Interviewer: The target is transposon-encoded protein TnpV from Bacillota, possibly just one domain of it: MIFHSKQKVNGAPAWEVDTDTQTVRHRNPKTGETERYVFHTDQIRYYLHHIEDKRPDLLQEIVNKGEIYKHLDELDTKVTDAVNRQTDLLMQSSRDYQVAVESGNLNAVGSIGNLLRMQAQRAVYDTMIYLWRDE

The starting minibinder is: SGRLSQEEKNLATVLKMMLEEPDGEFEMMRRDYKEFAKKFAERIKKRLEKRLKQLSDPEDRELVKEVIEAAEKALEEIDGD

Backbone model:
Amino acid sequence: MIFHSKQKVNGAPAWEVDTDTQTVRHRNPKTGETERYVFHTDQIRYYLHHIEDKRPDLLQEIVNKGEIYKHLDELDTKVTDAVNRQTDLLMQSSRDYQVAVESGNLNAVGSIGNLLRMQAQRAVYDTMIYLWRDE
Amino acid sequence: SGRLSQEEKNLATVLKMMLEEPDGEFEMMRRDYKEFAKKFAERIKKRLEKRLKQLSDPEDRELVKEVIEAAEKALEEIDGD
């Protein structure tokens, strides 16, 4: 679905987001040229589908304010950083991971590390992506 | 039960980080989307206060209290703006 700003440039919306393609468009008010920003991460796709389903009014407000690119870019960065930090914390507290590293068991390091990252990602997505799951 | 599951511990840790980060995602929401941030923090506080009544382990209780305190501090900052 495409959300358009109320503000226009040369008869077209100044800002828009396509939630199906994770594409933000901005029309430059000085030149009338369109700037296009595509978000390639799954987490932005999941977020856009979730906010569209639960809080389309909030998404429309963000687009109307001309803040949609900044909002998605900051979220993408913050979620990625949170997953990395939480993964590091789980690795530091995991005895199984530490034993694998100390023993030089590279297959176990890889498999346990992947499991811990998946656990970190689930916790981050449940708190930072799926904000309105109970609505 | 009287103990947090590992999943619950992971969620509490991430919530605390989110609510406490000075330039994090919650600060972005509080600054720009105040009503949403308030509802989010109130929901977290209410849910965790209920969970705290069920917990018996001191470490688990302390973690939950820390998240509740982070949510309360976030709510005070919202009301102070």
């Amino acid at each position: 679905m495409i959300f358009h700003s109320k503000q226009k440039v040369n008869g077209a919306p100044a800002w828009e987001v396509d939630t199906d393609t994770q594409t933000v468009r901005h029309r430059n008010p000085k030149t009338g040229e369109t700037e296009r920003y595509v978000f390639h991460t799954d987490q932005i796709r999941y977020y856009l589908h979730h906010i569209e389903d639960k809080r389309p009014d909030l998404l429309q407000e963000i687009v109307n304010k001309g803040e949609i690119y900044k909002h998605l870019d900051e979220l993408d960065t913050k979620v990625t950083d949170a997953v990395n930090r939480q993964t590091d914390l789980l690795m530091q507290s995991s005895r199984d991971y530490q034993v694998a590293v100390e023993s030089g068991n590279l297959n176990a390091v890889g498999s346990i590390g992947n499991l811990l990252r998946m656990q970190a990602q689930r916790a981050v997505y449940d708190t930072m992506i799926y904000l309105w799951r109970d609505e | 039960s009287g103990r947090l599951s590992q999943e619950e511990k992971n969620l509490a840790t991430v919530l605390k980080m989110m609510l406490e980060e000075p330039d994090g995602e919650f600060e972005m929401m509080r600054r720009d989307y105040k009503e949403f941030a308030k509802k989010f923090a109130e929901r977290i506080k209410k849910r965790l206060e209920k969970r705290l009544k069920q917990l018996s382990d001191p470490e688990d209780r302390e973690l939950v209290k820390e998240v509740i305190e982070a949510a309360e501090k976030a709510l005070e900052e919202i009301d102070g703006d």

Designer: All structures and binding outcomes here are computer predictions, not laboratory measurements.

Interviewer: The first variant combines M28L and D32H in the binder's second helix. Met28 touches the target's Glu74, and Asp32 sits near its like-charged Glu67.

Designer: The pair comes out ahead in the prediction and becomes the running best. Leu28 still touches Glu74, while His32 hydrogen-bonds to Glu67 and rests against the target's His71. Relieving charge repulsion may help, but neither substitution can take sole credit.

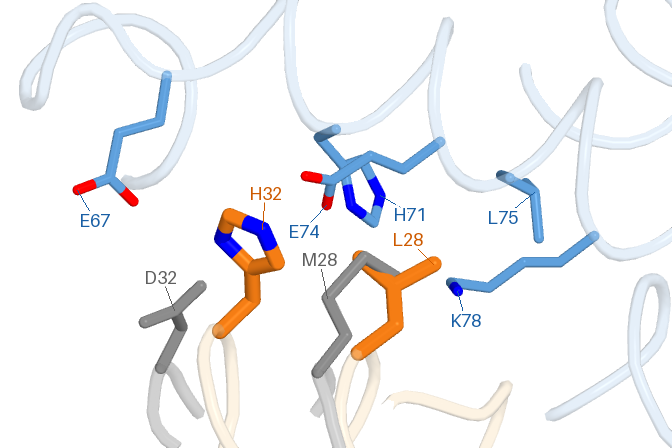
D32H and M28L near target Glu67, His71 and Glu74, with old side chains gray, new ones orange and target residues blue. In every panel, a dashed line is a polar contact in that particular model; the description keeps to bonds found in a majority of the models.

Interviewer: What about E21A? The binder's loop residue Glu21 forms a salt bridge with target Arg85.

Designer: It is predicted to destabilize the complex. Alanine makes no steady contact, and the lost charge pair probably matters in this version of the binder.

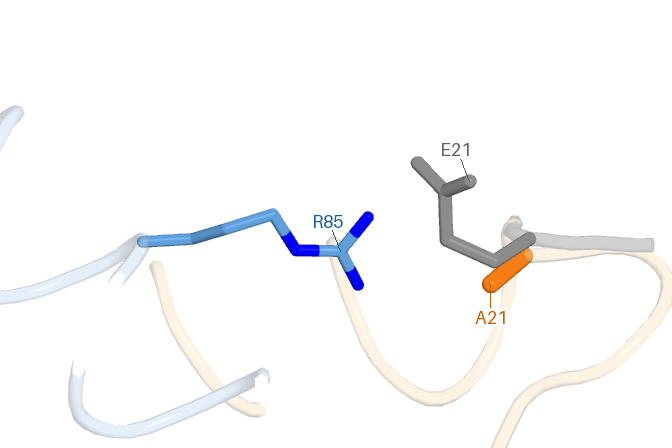
E21A beside target Arg85.

Interviewer: And Q6M with F40N? Gln6, in the first helix, grazes target Leu90; Phe40, in the third, grazes target Thr127.

Designer: That variant is far inferior by the score. Neither new residue keeps a steady contact, and binder Arg47 loses its salt bridge to target Asp134. Phe40 might support the binder's fold, but the substitutions aren't separated.

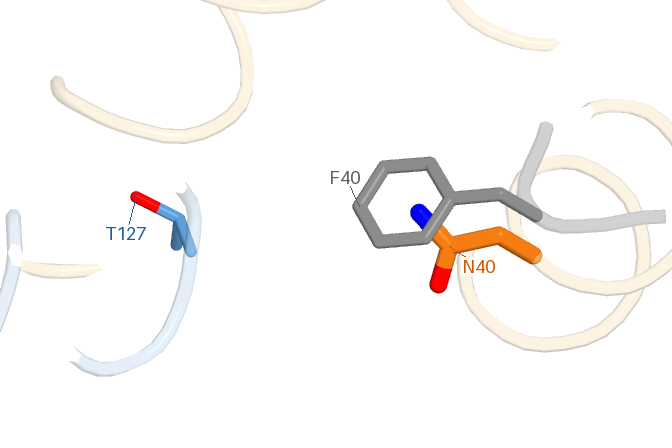
F40N beside target Thr127.

Interviewer: L28A shortens the leucine lying against target Glu74.

Designer: The prediction puts it behind. Alanine hardly reaches Glu74, suggesting that this spot needs more than a methyl group.

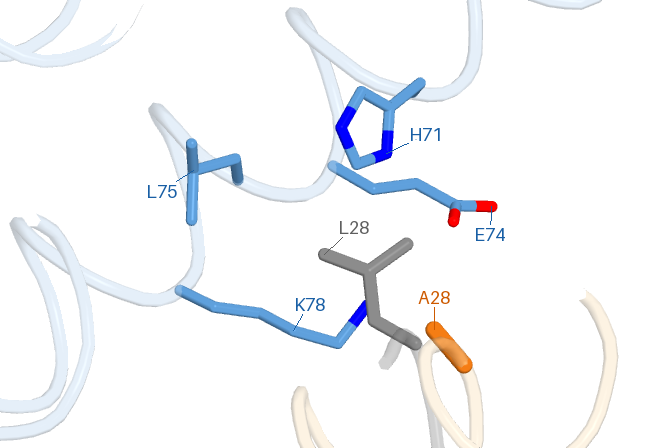
L28A with target His71, Glu74, Leu75 and Lys78.

Interviewer: How does F36N fare? In the third helix, Phe36 rests on target Leu131 and Trp132.

Designer: It is predicted to be very harmful, and the binder can no longer be placed with confidence. A small polar amide likely cannot replace an aromatic ring on that hydrophobic patch.

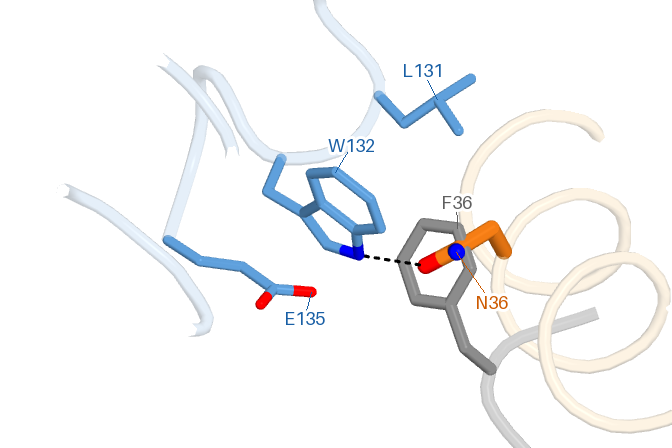
F36N with target Leu131, Trp132 and Glu135.

Interviewer: H32L replaces the histidine that hydrogen-bonds to target Glu67 and touches His71.

Designer: It is predicted to be harmless, but no better, so histidine stays. Leucine touches both residues without the hydrogen bond, so filling the space without a negative charge may be enough.

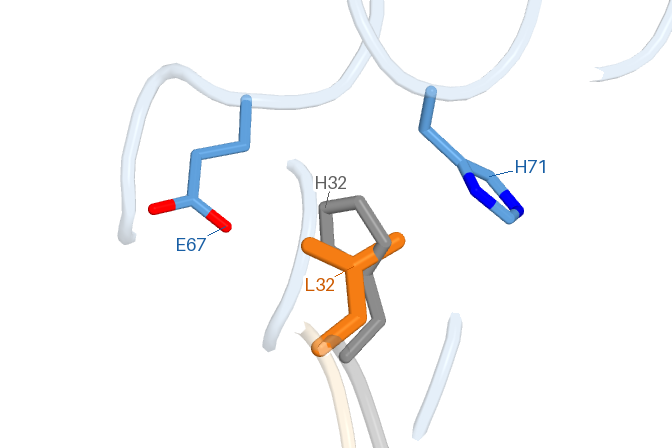
H32L with target Glu67 and His71.

Interviewer: E21Q puts an amide in place of the acid paired with target Arg85.

Designer: By the score, it is inferior. Gln21 hydrogen-bonds to Arg85, but a neutral partner apparently falls short of the salt bridge at this stage.

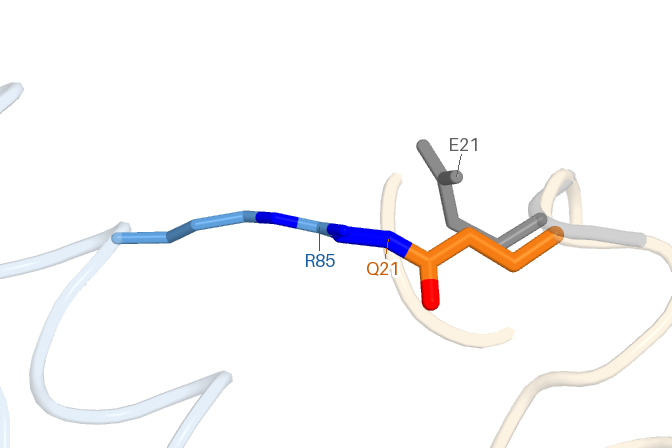
E21Q beside target Arg85.

Interviewer: Take E25V, in the second helix, where Glu25 touches target Met128.

Designer: This is predicted to stabilize the complex greatly, and it becomes the running best. Val25 nestles against the target's Leu75, Lys78 and Met128. A compact hydrophobic group probably suits those carbon-rich side chains better than a carboxylate, which is costly to shield from water.

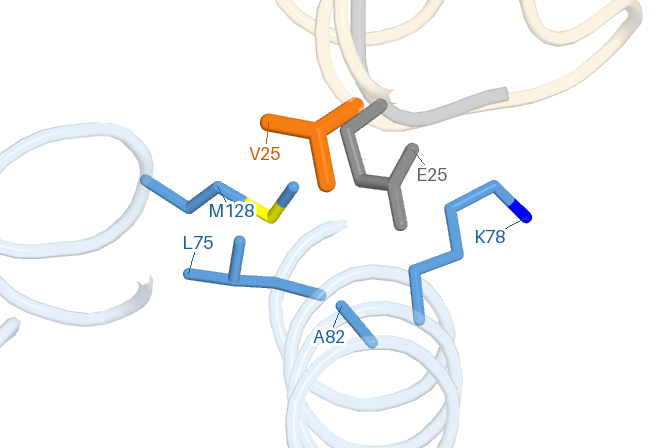
E25V with target Leu75, Lys78, Ala82 and Met128.

Interviewer: What about L28Y with R47S? Leu28 now touches target His71, Glu74 and Leu75, and the binder's third-helix Arg47 pairs with target Asp134.

Designer: Together they come out far behind in the prediction. Tyr28 loses Leu75 and Ser47 makes no steady contact. The binder's Arg31 also loses its salt bridge to Glu74, and His32 its hydrogen bond to Glu67. The ring's bulk, the missing charge or both could be responsible.

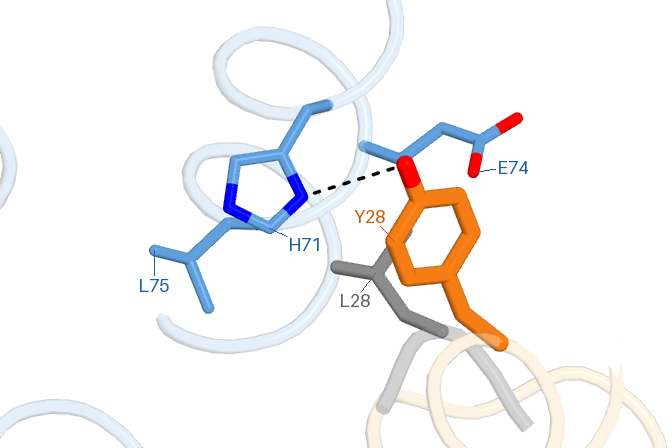
L28Y with target His71, Glu74 and Leu75.

Interviewer: Y33F removes a hydroxyl in the loop after the second helix. Tyr33 hydrogen-bonds to target Tyr47 and touches Leu58, Ile62, His71, Leu131 and Trp132.

Designer: The substitution is predicted to be helpful and joins the running best. Phe33 gives up Tyr47 and Leu131, keeps the rest and reaches target Ile51. Without the hydroxyl, the ring may settle more comfortably into this largely hydrophobic pocket.

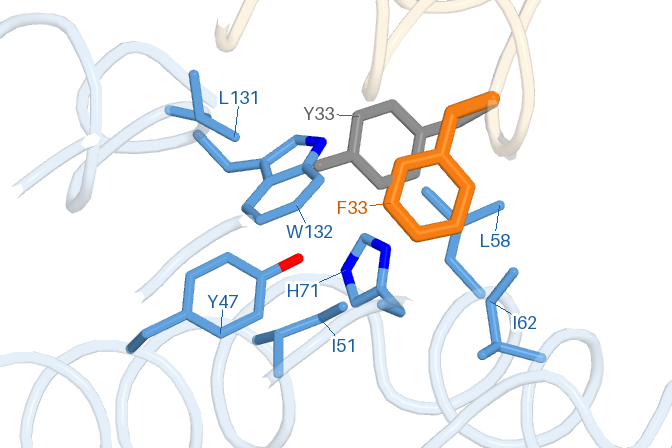
Y33F with target Tyr47, Ile51, Leu58, Ile62, His71 and Trp132.

Interviewer: What does E21A do in this running best, where Glu21 still pairs with target Arg85?

Designer: This time it comes out about level in the prediction, and isn't kept. Alanine again makes no steady contact. Perhaps Val25 and Phe33 make the salt bridge less necessary, though the contacts don't establish that.

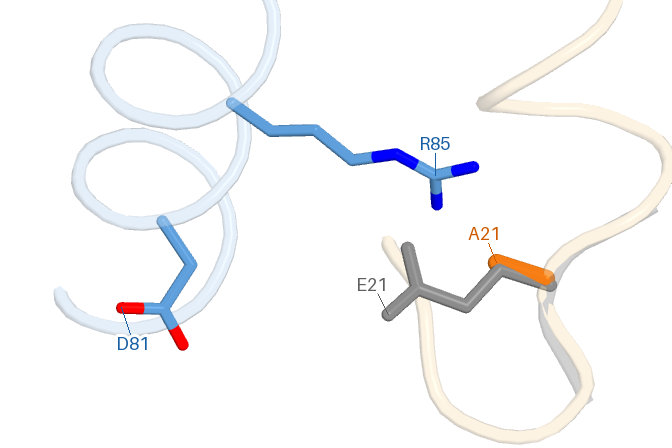
E21A with target Asp81 and Arg85.

Interviewer: R31K changes the second-helix arginine that forms a salt bridge with target Glu74.

Designer: The score is essentially unchanged, so arginine remains. Lys31 keeps the bridge, though it lies near the target's positive Lys70. Either basic residue seems to serve.

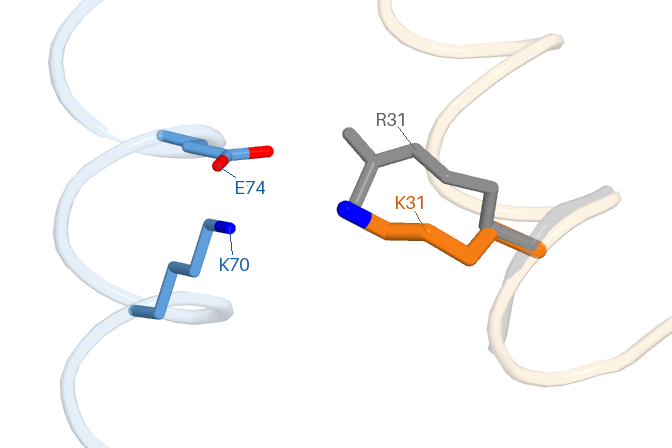
R31K with target Lys70 and Glu74.

Interviewer: And L15F with L28F? Leu15, in the first helix, touches target Thr127; Leu28 touches His71, Glu74 and Leu75.

Designer: They are predicted to destabilize the complex severely. Phe15 keeps Thr127 and Phe28 adds target Lys78 and Met128, but binder Val14 loses target Val124 and Thr127. The larger rings may push the first helix out of place, though neither can be blamed individually.

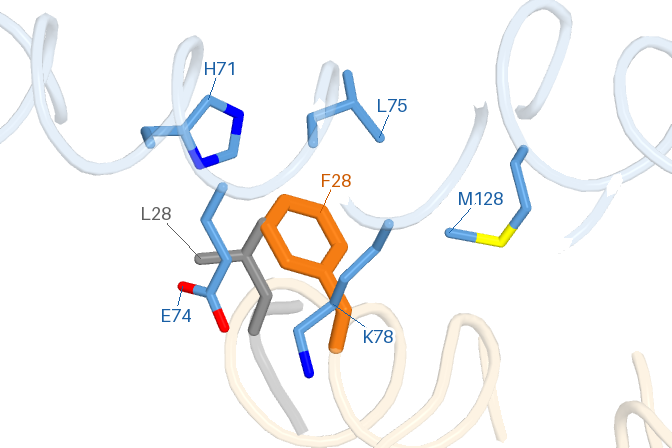
L28F with target His71, Glu74, Leu75, Lys78 and Met128.

Interviewer: E21D shortens the acid facing target Arg85.

Designer: It is predicted to be harmless, with no gain, and Glu21 stays. Aspartate still forms the salt bridge, so the loop seems to tolerate either length.

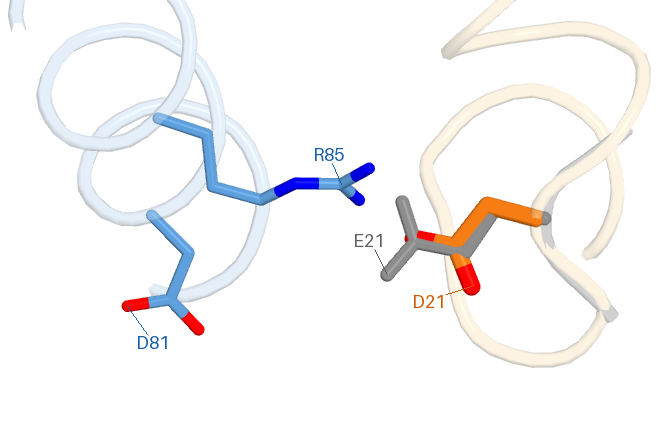
E21D with target Asp81 and Arg85.

Interviewer: F33R puts a charge where the ring meets target Ile51, Leu58, Ile62, His71 and Trp132.

Designer: The prediction is roughly a tie, and phenylalanine stays. Arg33 still touches Leu58 and Trp132, and forms salt bridges with target Asp57 and Glu61. These plausibly offset the lost hydrophobic contact.

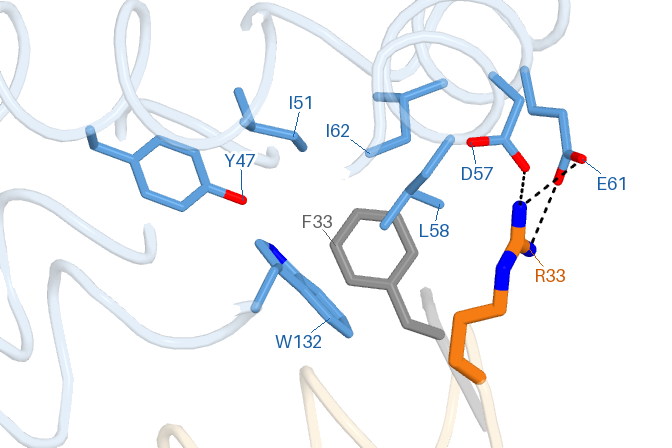
F33R with target Asp57, Leu58, Glu61 and Trp132.

Interviewer: How about M18N? Met18, in the first helix, lies against target Thr127 and Met128.

Designer: That is predicted to be harmful. Asn18 keeps Met128 but loses Thr127, probably because it is too short and polar to cover the same surface.

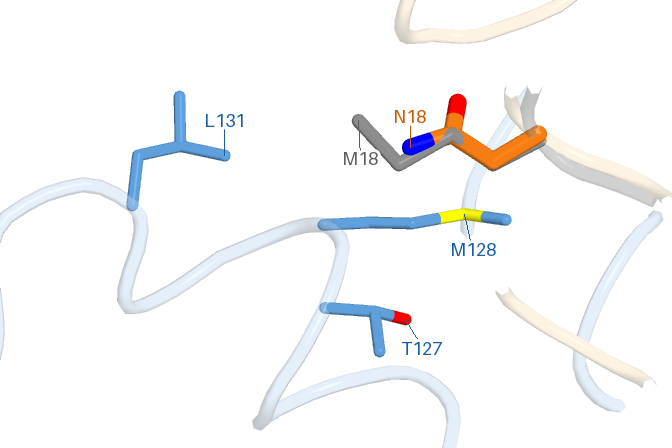
M18N with target Thr127, Met128 and Leu131.

Interviewer: And M17Q? The neighboring Met17 touches target Ala82, Arg85 and Gln86.

Designer: It comes out about even in the prediction and isn't carried forward. Gln17 trades those contacts for a hydrogen bond to Arg85, which may be a fair exchange on this more polar surface.

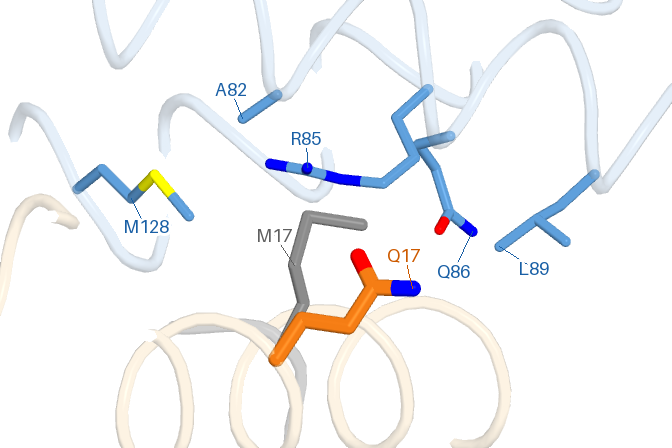
M17Q with target Ala82, Arg85 and Gln86.

Interviewer: Which design is best overall?

Designer: The one carrying E25V, M28L, D32H and Y33F. It is far superior to the start by the score, with a confidently predicted interface. Its sequence is: SGRLSQEEKNLATVLKMMLEEPDGVFELMRRHFKEFAKKFAERIKKRLEKRLKQLSDPEDRELVKEVIEAAEKALEEIDGD

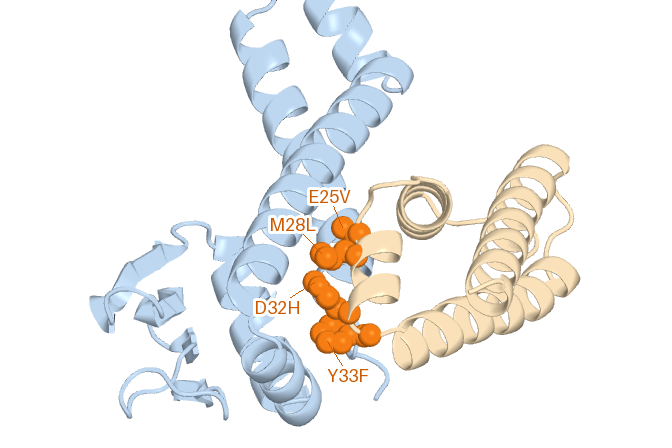
The final complex, with the target pale blue, the binder pale orange and the substituted side chains as orange spheres.

Interviewer: What does this target want from a binder?

Designer: The predictions favor a hydrophobic center: compact Val25 against the target's Leu75 and Met128, medium-sized Leu28 beside its His71 and Glu74, long Met18 over its Thr127 and Met128, and aromatic Phe36 on its Leu131 and Trp132. At binder position 33, phenylalanine beats tyrosine, and arginine does about as well by reaching nearby acids.

The edges look more forgiving. Binder position 32 takes histidine or leucine, 31 either arginine or lysine, and 17 methionine or glutamine. An acid at 21, facing target Arg85, is the safer choice, although it appears dispensable in the final design.

The predictions argue against an acid at 25, and possibly at 32, against alanine at 28, and against asparagine at 18 or 36. Aromatic rings at 15 or 28, and the loss of binder Gln6, Phe40 or Arg47, also call for caution, though those changes appear only in paired substitutions.